Fitting a nanobody to a bacterial SpoU-type methyltransferase

How does a binder grip a surface where acidic side chains, exposed backbone and hydrophobic patches lie side by side? Polar groups need partners to replace the water they lose, while nonpolar ones need a close fit. That was the problem at this site on a bacterial tRNA/rRNA methyltransferase SpoU type domain-containing protein.

The target sequence was: MKKYVILHNIRSRHNVGAIFRTCDGAGVSKIFLTGYTPAPIDRFGRVVGEIKKTSLGASEMVEWEQTDDARSIIRLLQDKGAIVVAVEQAPNSISLYDFDEPKNIAYVFGNEITGVESEVLAECDGIIEIPMAGQKESLNVSSTVAIVLFQKPA

The starting nanobody was: EVQLLESGGGLVQPGGSLRLSCAASGFTIINYVMSWVRQAPGKGPEWVSGIFRGTDNTYYAASVKGRFTISRDNSKNTLYLQMNSLRAEDTAVYYCARLKNLFSSGEGEPRGQGTLVTVSS

Predicted structure:
Amino acid sequence: MKKYVILHNIRSRHNVGAIFRTCDGAGVSKIFLTGYTPAPIDRFGRVVGEIKKTSLGASEMVEWEQTDDARSIIRLLQDKGAIVVAVEQAPNSISLYDFDEPKNIAYVFGNEITGVESEVLAECDGIIEIPMAGQKESLNVSSTVAIVLFQKPA
Amino acid sequence: EVQLLESGGGLVQPGGSLRLSCAASGFTIINYVMSWVRQAPGKGPEWVSGIFRGTDNTYYAASVKGRFTISRDNSKNTLYLQMNSLRAEDTAVYYCARLKNLFSSGEGEPRGQGTLVTVSS
Repeated sequence: MKKYVILHNIRSRHNVGAIFRTCDGAGVSKIFLTGYTPAPIDRFGRVVGEIKKTSLGASEMVEWEQTDDARSIIRLLQDKGAIVVAVEQAPNSISLYDFDEPKNIAYVFGNEITGVESEVLAECDGIIEIPMAGQKESLNVSSTVAIVLFQKPA
Repeated sequence: EVQLLESGGGLVQPGGSLRLSCAASGFTIINYVMSWVRQAPGKGPEWVSGIFRGTDNTYYAASVKGRFTISRDNSKNTLYLQMNSLRAEDTAVYYCARLKNLFSSGEGEPRGQGTLVTVSS
């Protein structure tokens, strides 16, 4: 089983760091940082300290790659046999609790406020959601990542 | 040319069963997300079930889970929907669709002309 994570347009370095830590714990094979998502190493080769700190060093343990174009990464992973699903609240989503996780899977997580834009969603094989019982319509993206990646016992 | 042809609809009593078929031509169904979508009279389309490309992973709307089973016969390039324990609210035209993703509304995506399922006494 291989798991991939695509972080598309995540604003917060703190969230990116927390997600790296979660991905290390879940055994994620590679993280793709797309759009304006900050990377653990900036364009000048310098360590982004907030990401290293919040990841507790996991940013040096999990393989990652940065690119502007989420759709190209989605298509690349699909060509290699991965099923790519976005994690969003959407009218025709599949509940996480009805989702039978494929053997090769990639999850797309989007901007903390605006989610994943329609052009990127259209490239995915499907959309899964975490059903919400309370009045809040969404969770912090790092919490969402943790729930999805630990949907089944290790 | 891409074509999808649904069959197997009809009139059935509540609690009954039907099996829908969707013969595909012009493409290979294992390479695509394949879905069943239904449209009841006076309502918008409702996604019913889907199967991801290249896998045996199947998914169902909550309203049909446990009663309906989607399957694919790759040698016949045919998608199926086994519908058991049918209810009046299952009455709809059922479409086989080749969707890019399960979220798709189906606009501009290949689908068949549909097959009518009527569940009534």

All structures here were computed, and every statement about binding is a prediction from a modelled interface, not a measurement. Numbering runs sequentially along each chain, without an antibody scheme.

At the start, the nanobody's CDR2 loop reached from target Q78 and I83 across to D100 and P102, while CDR3 lay along target A122 to I127. Each variant was made from the best design so far, called the reference, and compared with it.

The first swap, N101Q in CDR3, was predicted to strengthen binding and was kept. Asparagine had hydrogen-bonded to the backbone of target A122. Glutamine bonded instead to the backbone of L121 and C124, and rested against G126 as well as D125. Its extra methylene probably brought the amide within reach of better partners.

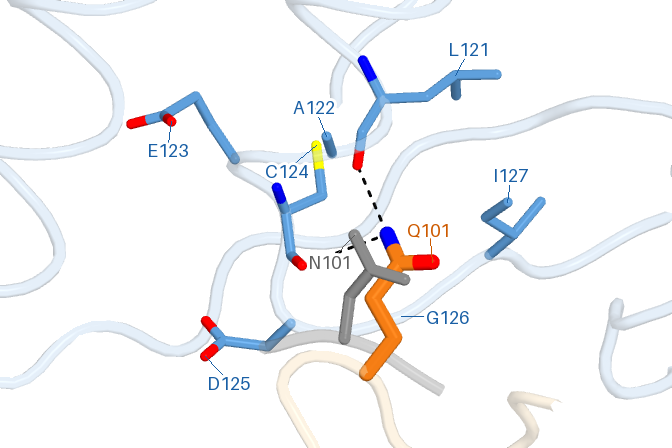
Binder N101Q beside target L121 to I127, with the old side chain gray, the new one orange and the target blue. In every panel, a dashed line is a polar contact in that particular model; some don't hold up in repeat predictions, and the text doesn't count them.

Combining R53Y in CDR2 with the reversal Q101N was expected to hurt greatly. Binder R53 had formed a salt bridge with target D125 and hydrogen bonds to the backbone of Q78 and A82. Tyrosine lacks that charge, but the complex could not be modelled reliably, and the reversal probably shared the blame.

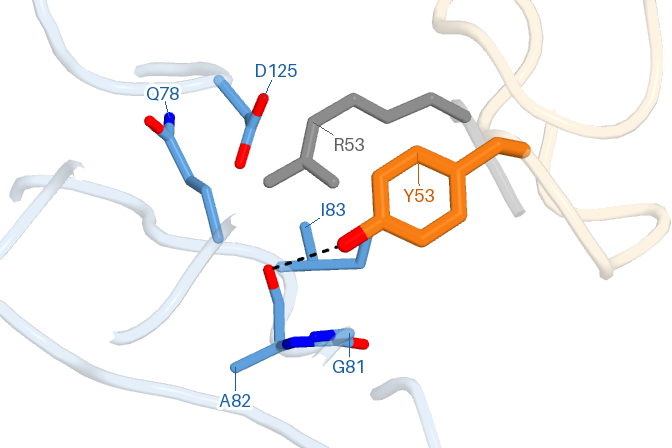
Binder R53Y near target Q78, A82, I83 and D125.

The CDR3 pair L102T and F103N was predicted to bind far worse. Both original side chains had leaned on target I94, and the backbone of binder L102 had bonded to that of target D125. Making both polar may have removed too much hydrophobic cover, though there was no dependable structure to check.

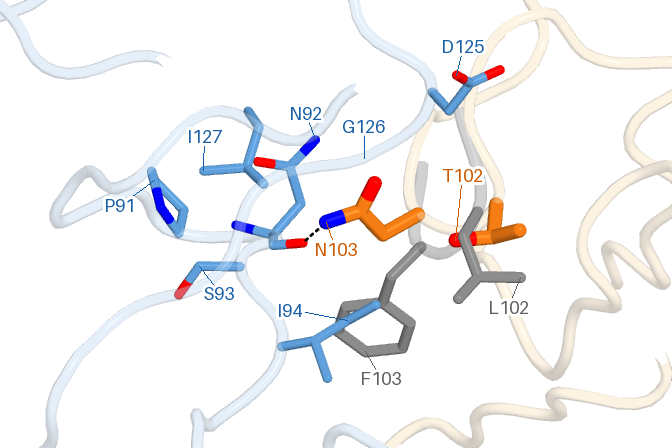
Binder L102T and F103N with target N92, I94 and D125.

Q101L with S105Q was predicted to weaken binding sharply, and no convincing bound arrangement emerged. A leucine side chain cannot make glutamine's hydrogen bonds to target L121 and C124, which offers one explanation. Binder S105 had made no lasting contact, but its swap could also have mattered.

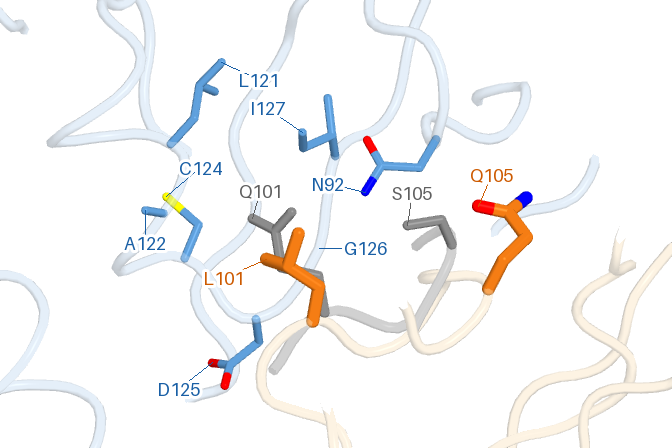
Binder Q101L and S105Q with target N92, L121 and C124.

A variant carrying T55V in CDR2 and F103N was predicted to bind far better, and it became the reference. Valine kept threonine's contact with target I83, offering that nonpolar neighbor a methyl in place of a hydroxyl. Binder N103 traded the ring's contact with target I94 for hydrogen bonds to the backbone of N92 and S93. Either swap, or both, could have supplied the gain.

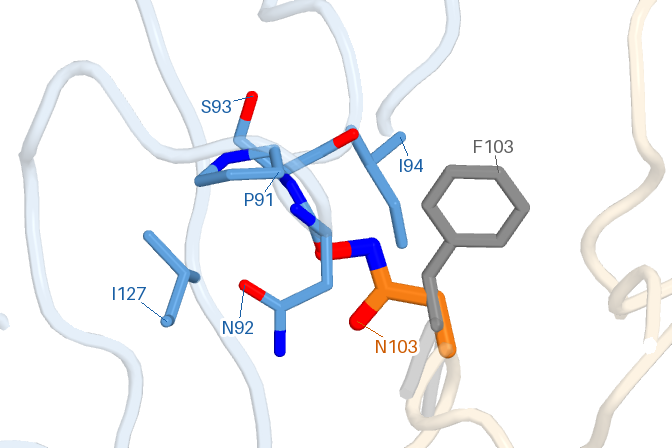
Binder F103N beside target N92, S93 and I94.

On this background, Q101Y was expected to hurt badly. Glutamine had been bonding to target N92 as well as the backbone of L121 and C124. Tyrosine lay against D125 and I127 without those bonds, suggesting that bulk was a poor substitute for a well-placed amide.

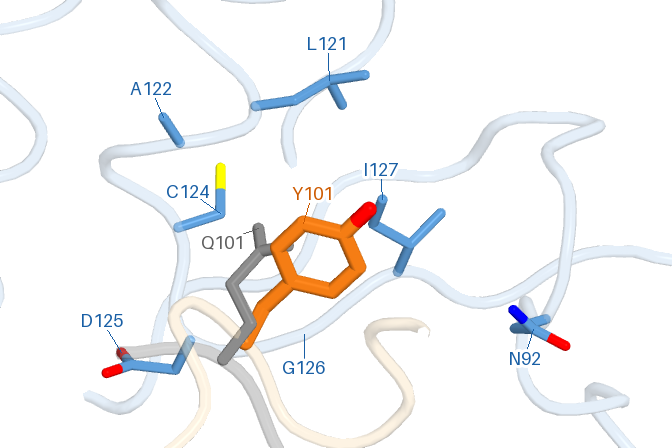
Binder Q101Y among target N92, L121, C124, D125 and I127.

Q101N alone was also predicted to weaken binding greatly. The shorter amide still reached the backbone of target L121 but lost N92 and C124. Since the functional group was unchanged, reach was the likely issue in this setting.

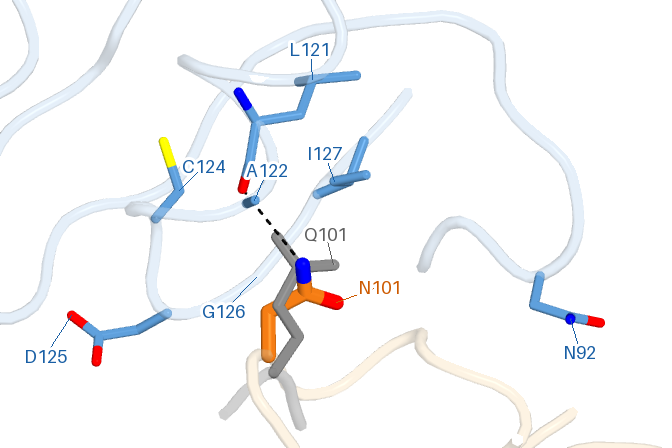
Binder Q101N with target N92, L121 and C124.

In CDR1, V33N was expected to help, and it was carried forward. Valine had only grazed target D125, whereas asparagine hydrogen-bonded to it, plausibly giving an acidic group a better partner at little cost in space. Other contacts shifted too, with binder N103 exchanging its bond to the backbone of target S93 for one to I127.

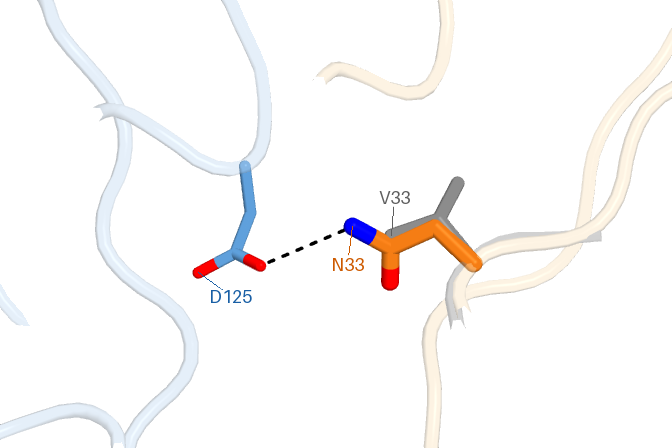
Binder V33N beside target D125.

Together, R53S and K100T were predicted to weaken binding. Binder R53 and K100 had formed salt bridges with target D125 and E123, respectively, and their short, neutral replacements merely brushed the surface. Lost charge pairing was a likely cause, though this variant could not divide the cost between them.

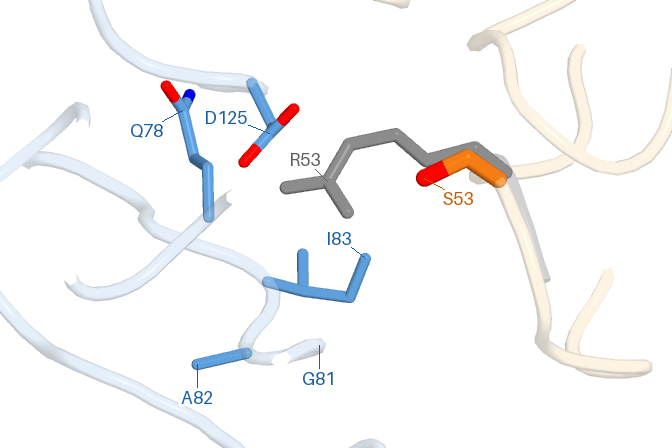
Binder R53S near target Q78, I83 and D125.

N103Y left predicted binding about the same, so the reference stood. Asparagine's hydrogen bonds to the backbone of target N92 and I127 gave way to a ring lying across I94, G126 and I127. Packing apparently made up for the lost polar contacts.

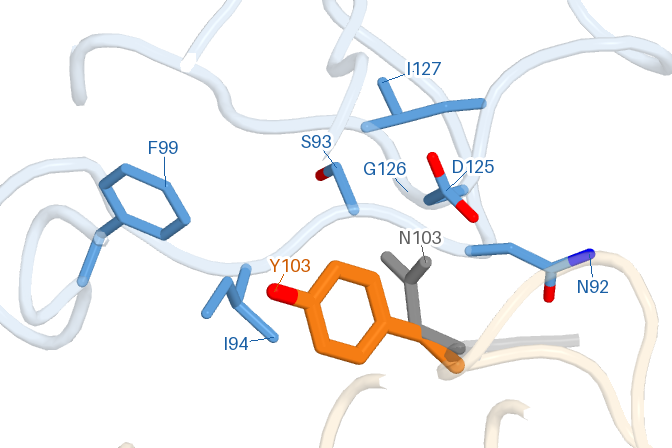
Binder N103Y with target N92, I94, G126 and I127.

The CDR3 swaps L99I and N103F were predicted to strengthen binding, and both entered the reference. The restored phenylalanine covered target I94, G126 and I127, a reasonable setting for a nonpolar ring. Neither leucine nor isoleucine at binder position 99 held a steady contact, so any contribution there was presumably indirect, perhaps through loop shape. The credit could not be assigned to either swap.

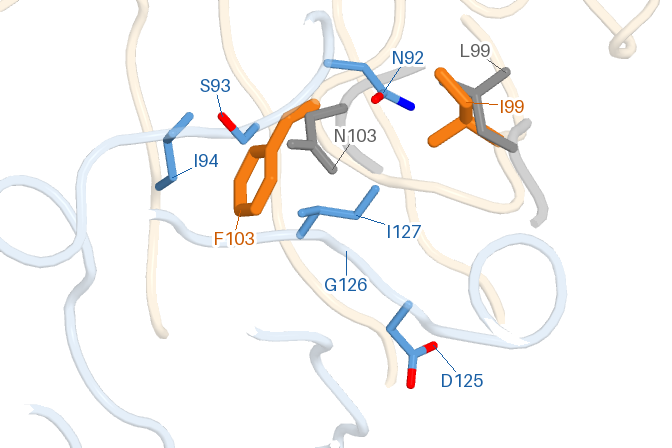
Binder L99I and N103F with target I94, G126 and I127.

Pairing Q101N with S104A made no appreciable difference to predicted binding, and neither was kept. Binder position 101 lost its bond to target L121 and bonded to the backbone of N92, while alanine settled more closely against N92 than serine had. The alanine or the changed background may have offset the shorter amide, which had been so costly earlier.

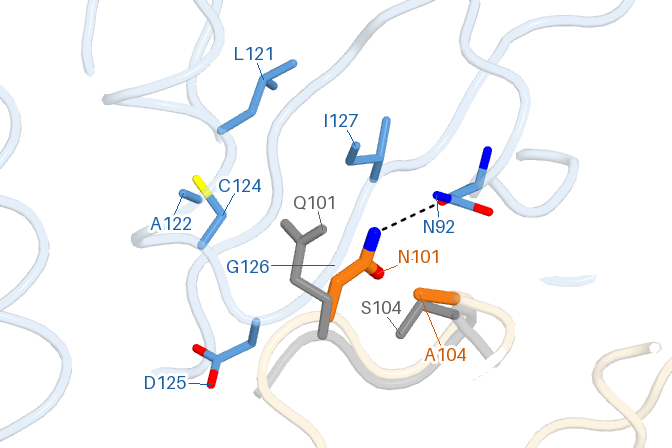
Binder Q101N and S104A near target N92 and L121.

Back in CDR2, F52L was expected to hurt. Phenylalanine had nestled among target I83, F99 and D125. Leucine kept I83 and met P102 but lost F99 and D125, suggesting that a smaller, branched side chain could not span the same space.

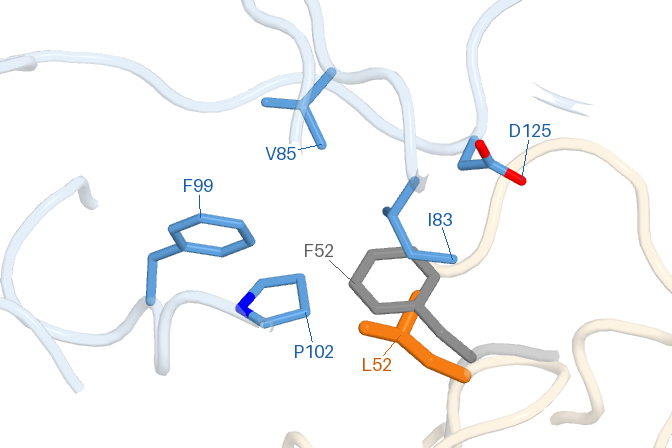
Binder F52L among target I83, F99, P102 and D125.

Q101Y, tried on the newer reference, was predicted to bind worse. This time tyrosine hydrogen-bonded to the backbone of target N92 and I127 and pressed against G126, but glutamine's bond to L121 was gone. The new contacts apparently did not repay that loss or the cost of accommodating the ring.

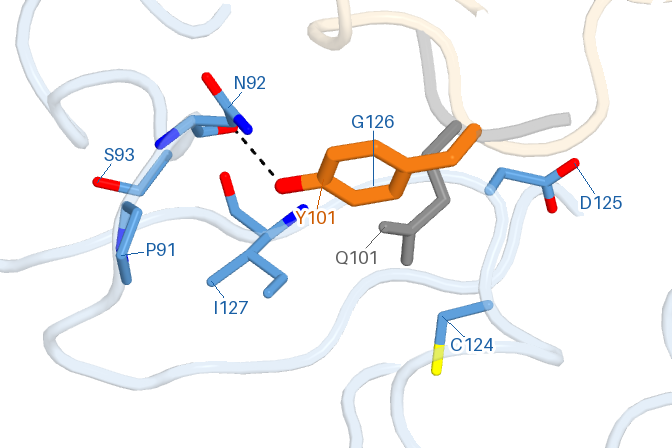
Binder Q101Y beside target N92, G126 and I127.

F52Y added only a hydroxyl, yet it was predicted to weaken binding severely. The ring lost contact with target F99, and neighboring binder R53 lost its bond to the backbone of target Q78. The hydroxyl may have fitted poorly in this largely nonpolar space and displaced the loop.

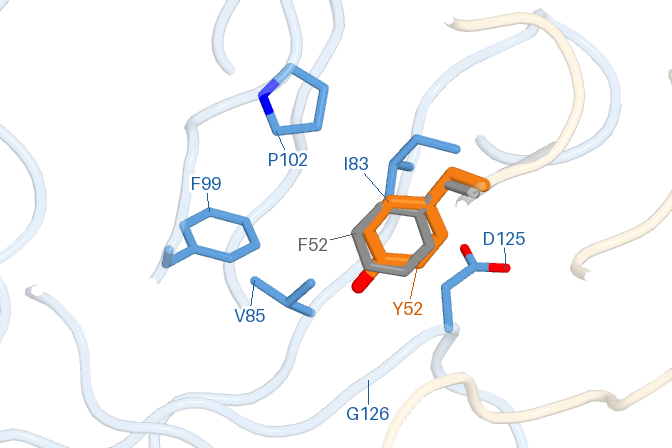
Binder F52Y among target I83, V85, F99 and D125.

A variant with F52L and the CDR3 swap E109G was predicted to bind worse. Leucine again gave up target F99 and D125 for P102, while binder position 109 had no persistent contact before or after. The result resembled F52L alone, with no sign of rescue by glycine.

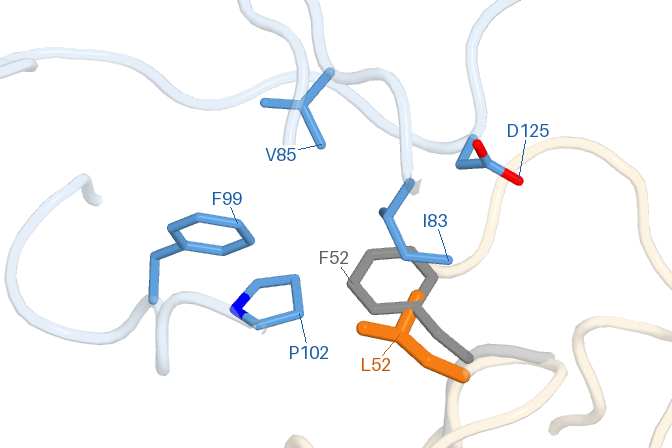
Binder F52L with target I83, F99 and P102.

R53V was expected to hurt as well. Valine only skimmed target I83, giving up the salt bridge to D125 and the hydrogen bonds to the backbone of Q78 and A82. This single swap isolated arginine's contribution, which probably depended on both length and charge.

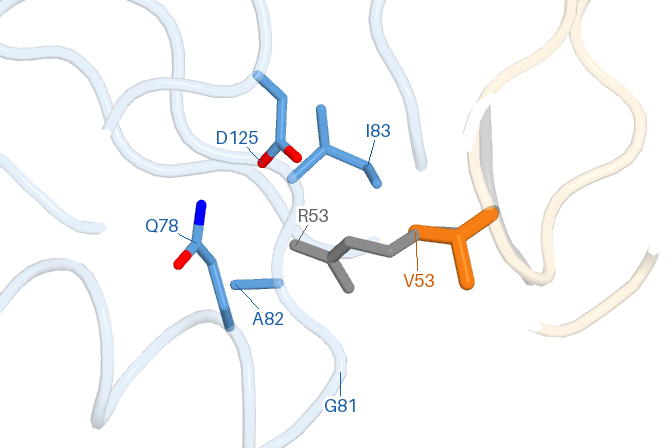
Binder R53V near target Q78, A82, I83 and D125.

N33V combined with N57D was predicted to weaken binding drastically, leaving no trustworthy model of the complex. Valine could not keep the hydrogen bond to target D125. Binder N57 had bonded to target D100 and its backbone, and aspartate would put a negative charge beside that acid. Repulsion was plausible, but its effect could not be separated from the reversal.

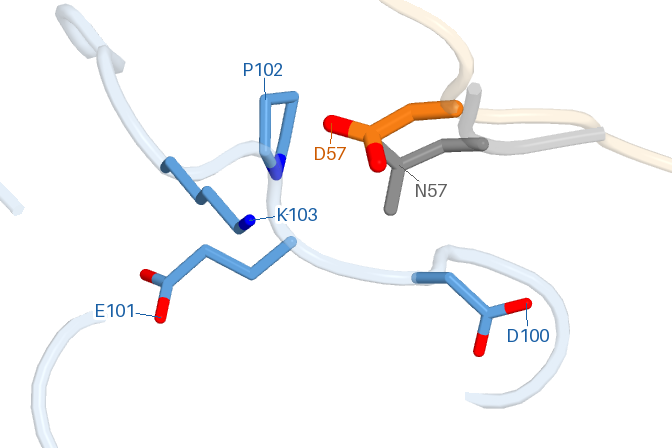
Binder N57D beside target D100, E101 and P102.

The best design overall was the reference established by L99I and N103F, predicted to bind far better than the start and with a confidently modelled interface. It carried V33N, T55V, L99I and N101Q, with position 103 back at phenylalanine.

Its sequence was: EVQLLESGGGLVQPGGSLRLSCAASGFTIINYNMSWVRQAPGKGPEWVSGIFRGVDNTYYAASVKGRFTISRDNSKNTLYLQMNSLRAEDTAVYYCARIKQLFSSGEGEPRGQGTLVTVSS

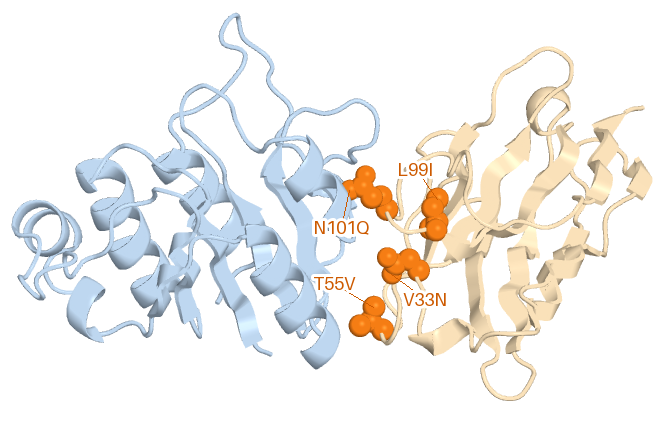
The final complex, with the target pale blue, the binder pale orange and the side chains that differ from the start as orange spheres.

So what did this target want? The predictions favored surrounding target D125 with complementary partners: an amide at binder position 33, arginine at 53 and the backbone of L102. They favored phenylalanine at binder position 52, between target I83 and F99, and glutamine at 101, reaching target N92 and the L121 backbone. Binder N57 and Y59 held the region around target D100, and framework K65 paired with target D98, though none of these was swapped alone.

Binder position 103 was more forgiving, accepting an aromatic ring or an amide, while V55 and I99 were supported only as members of pairs. The predictions argued against shrinking binder F52 or adding a hydroxyl to it, shortening R53, and placing tyrosine at 101. Asparagine at 101 was tolerated only in a later variant with S104A, and an acid facing target D100 remained suspect.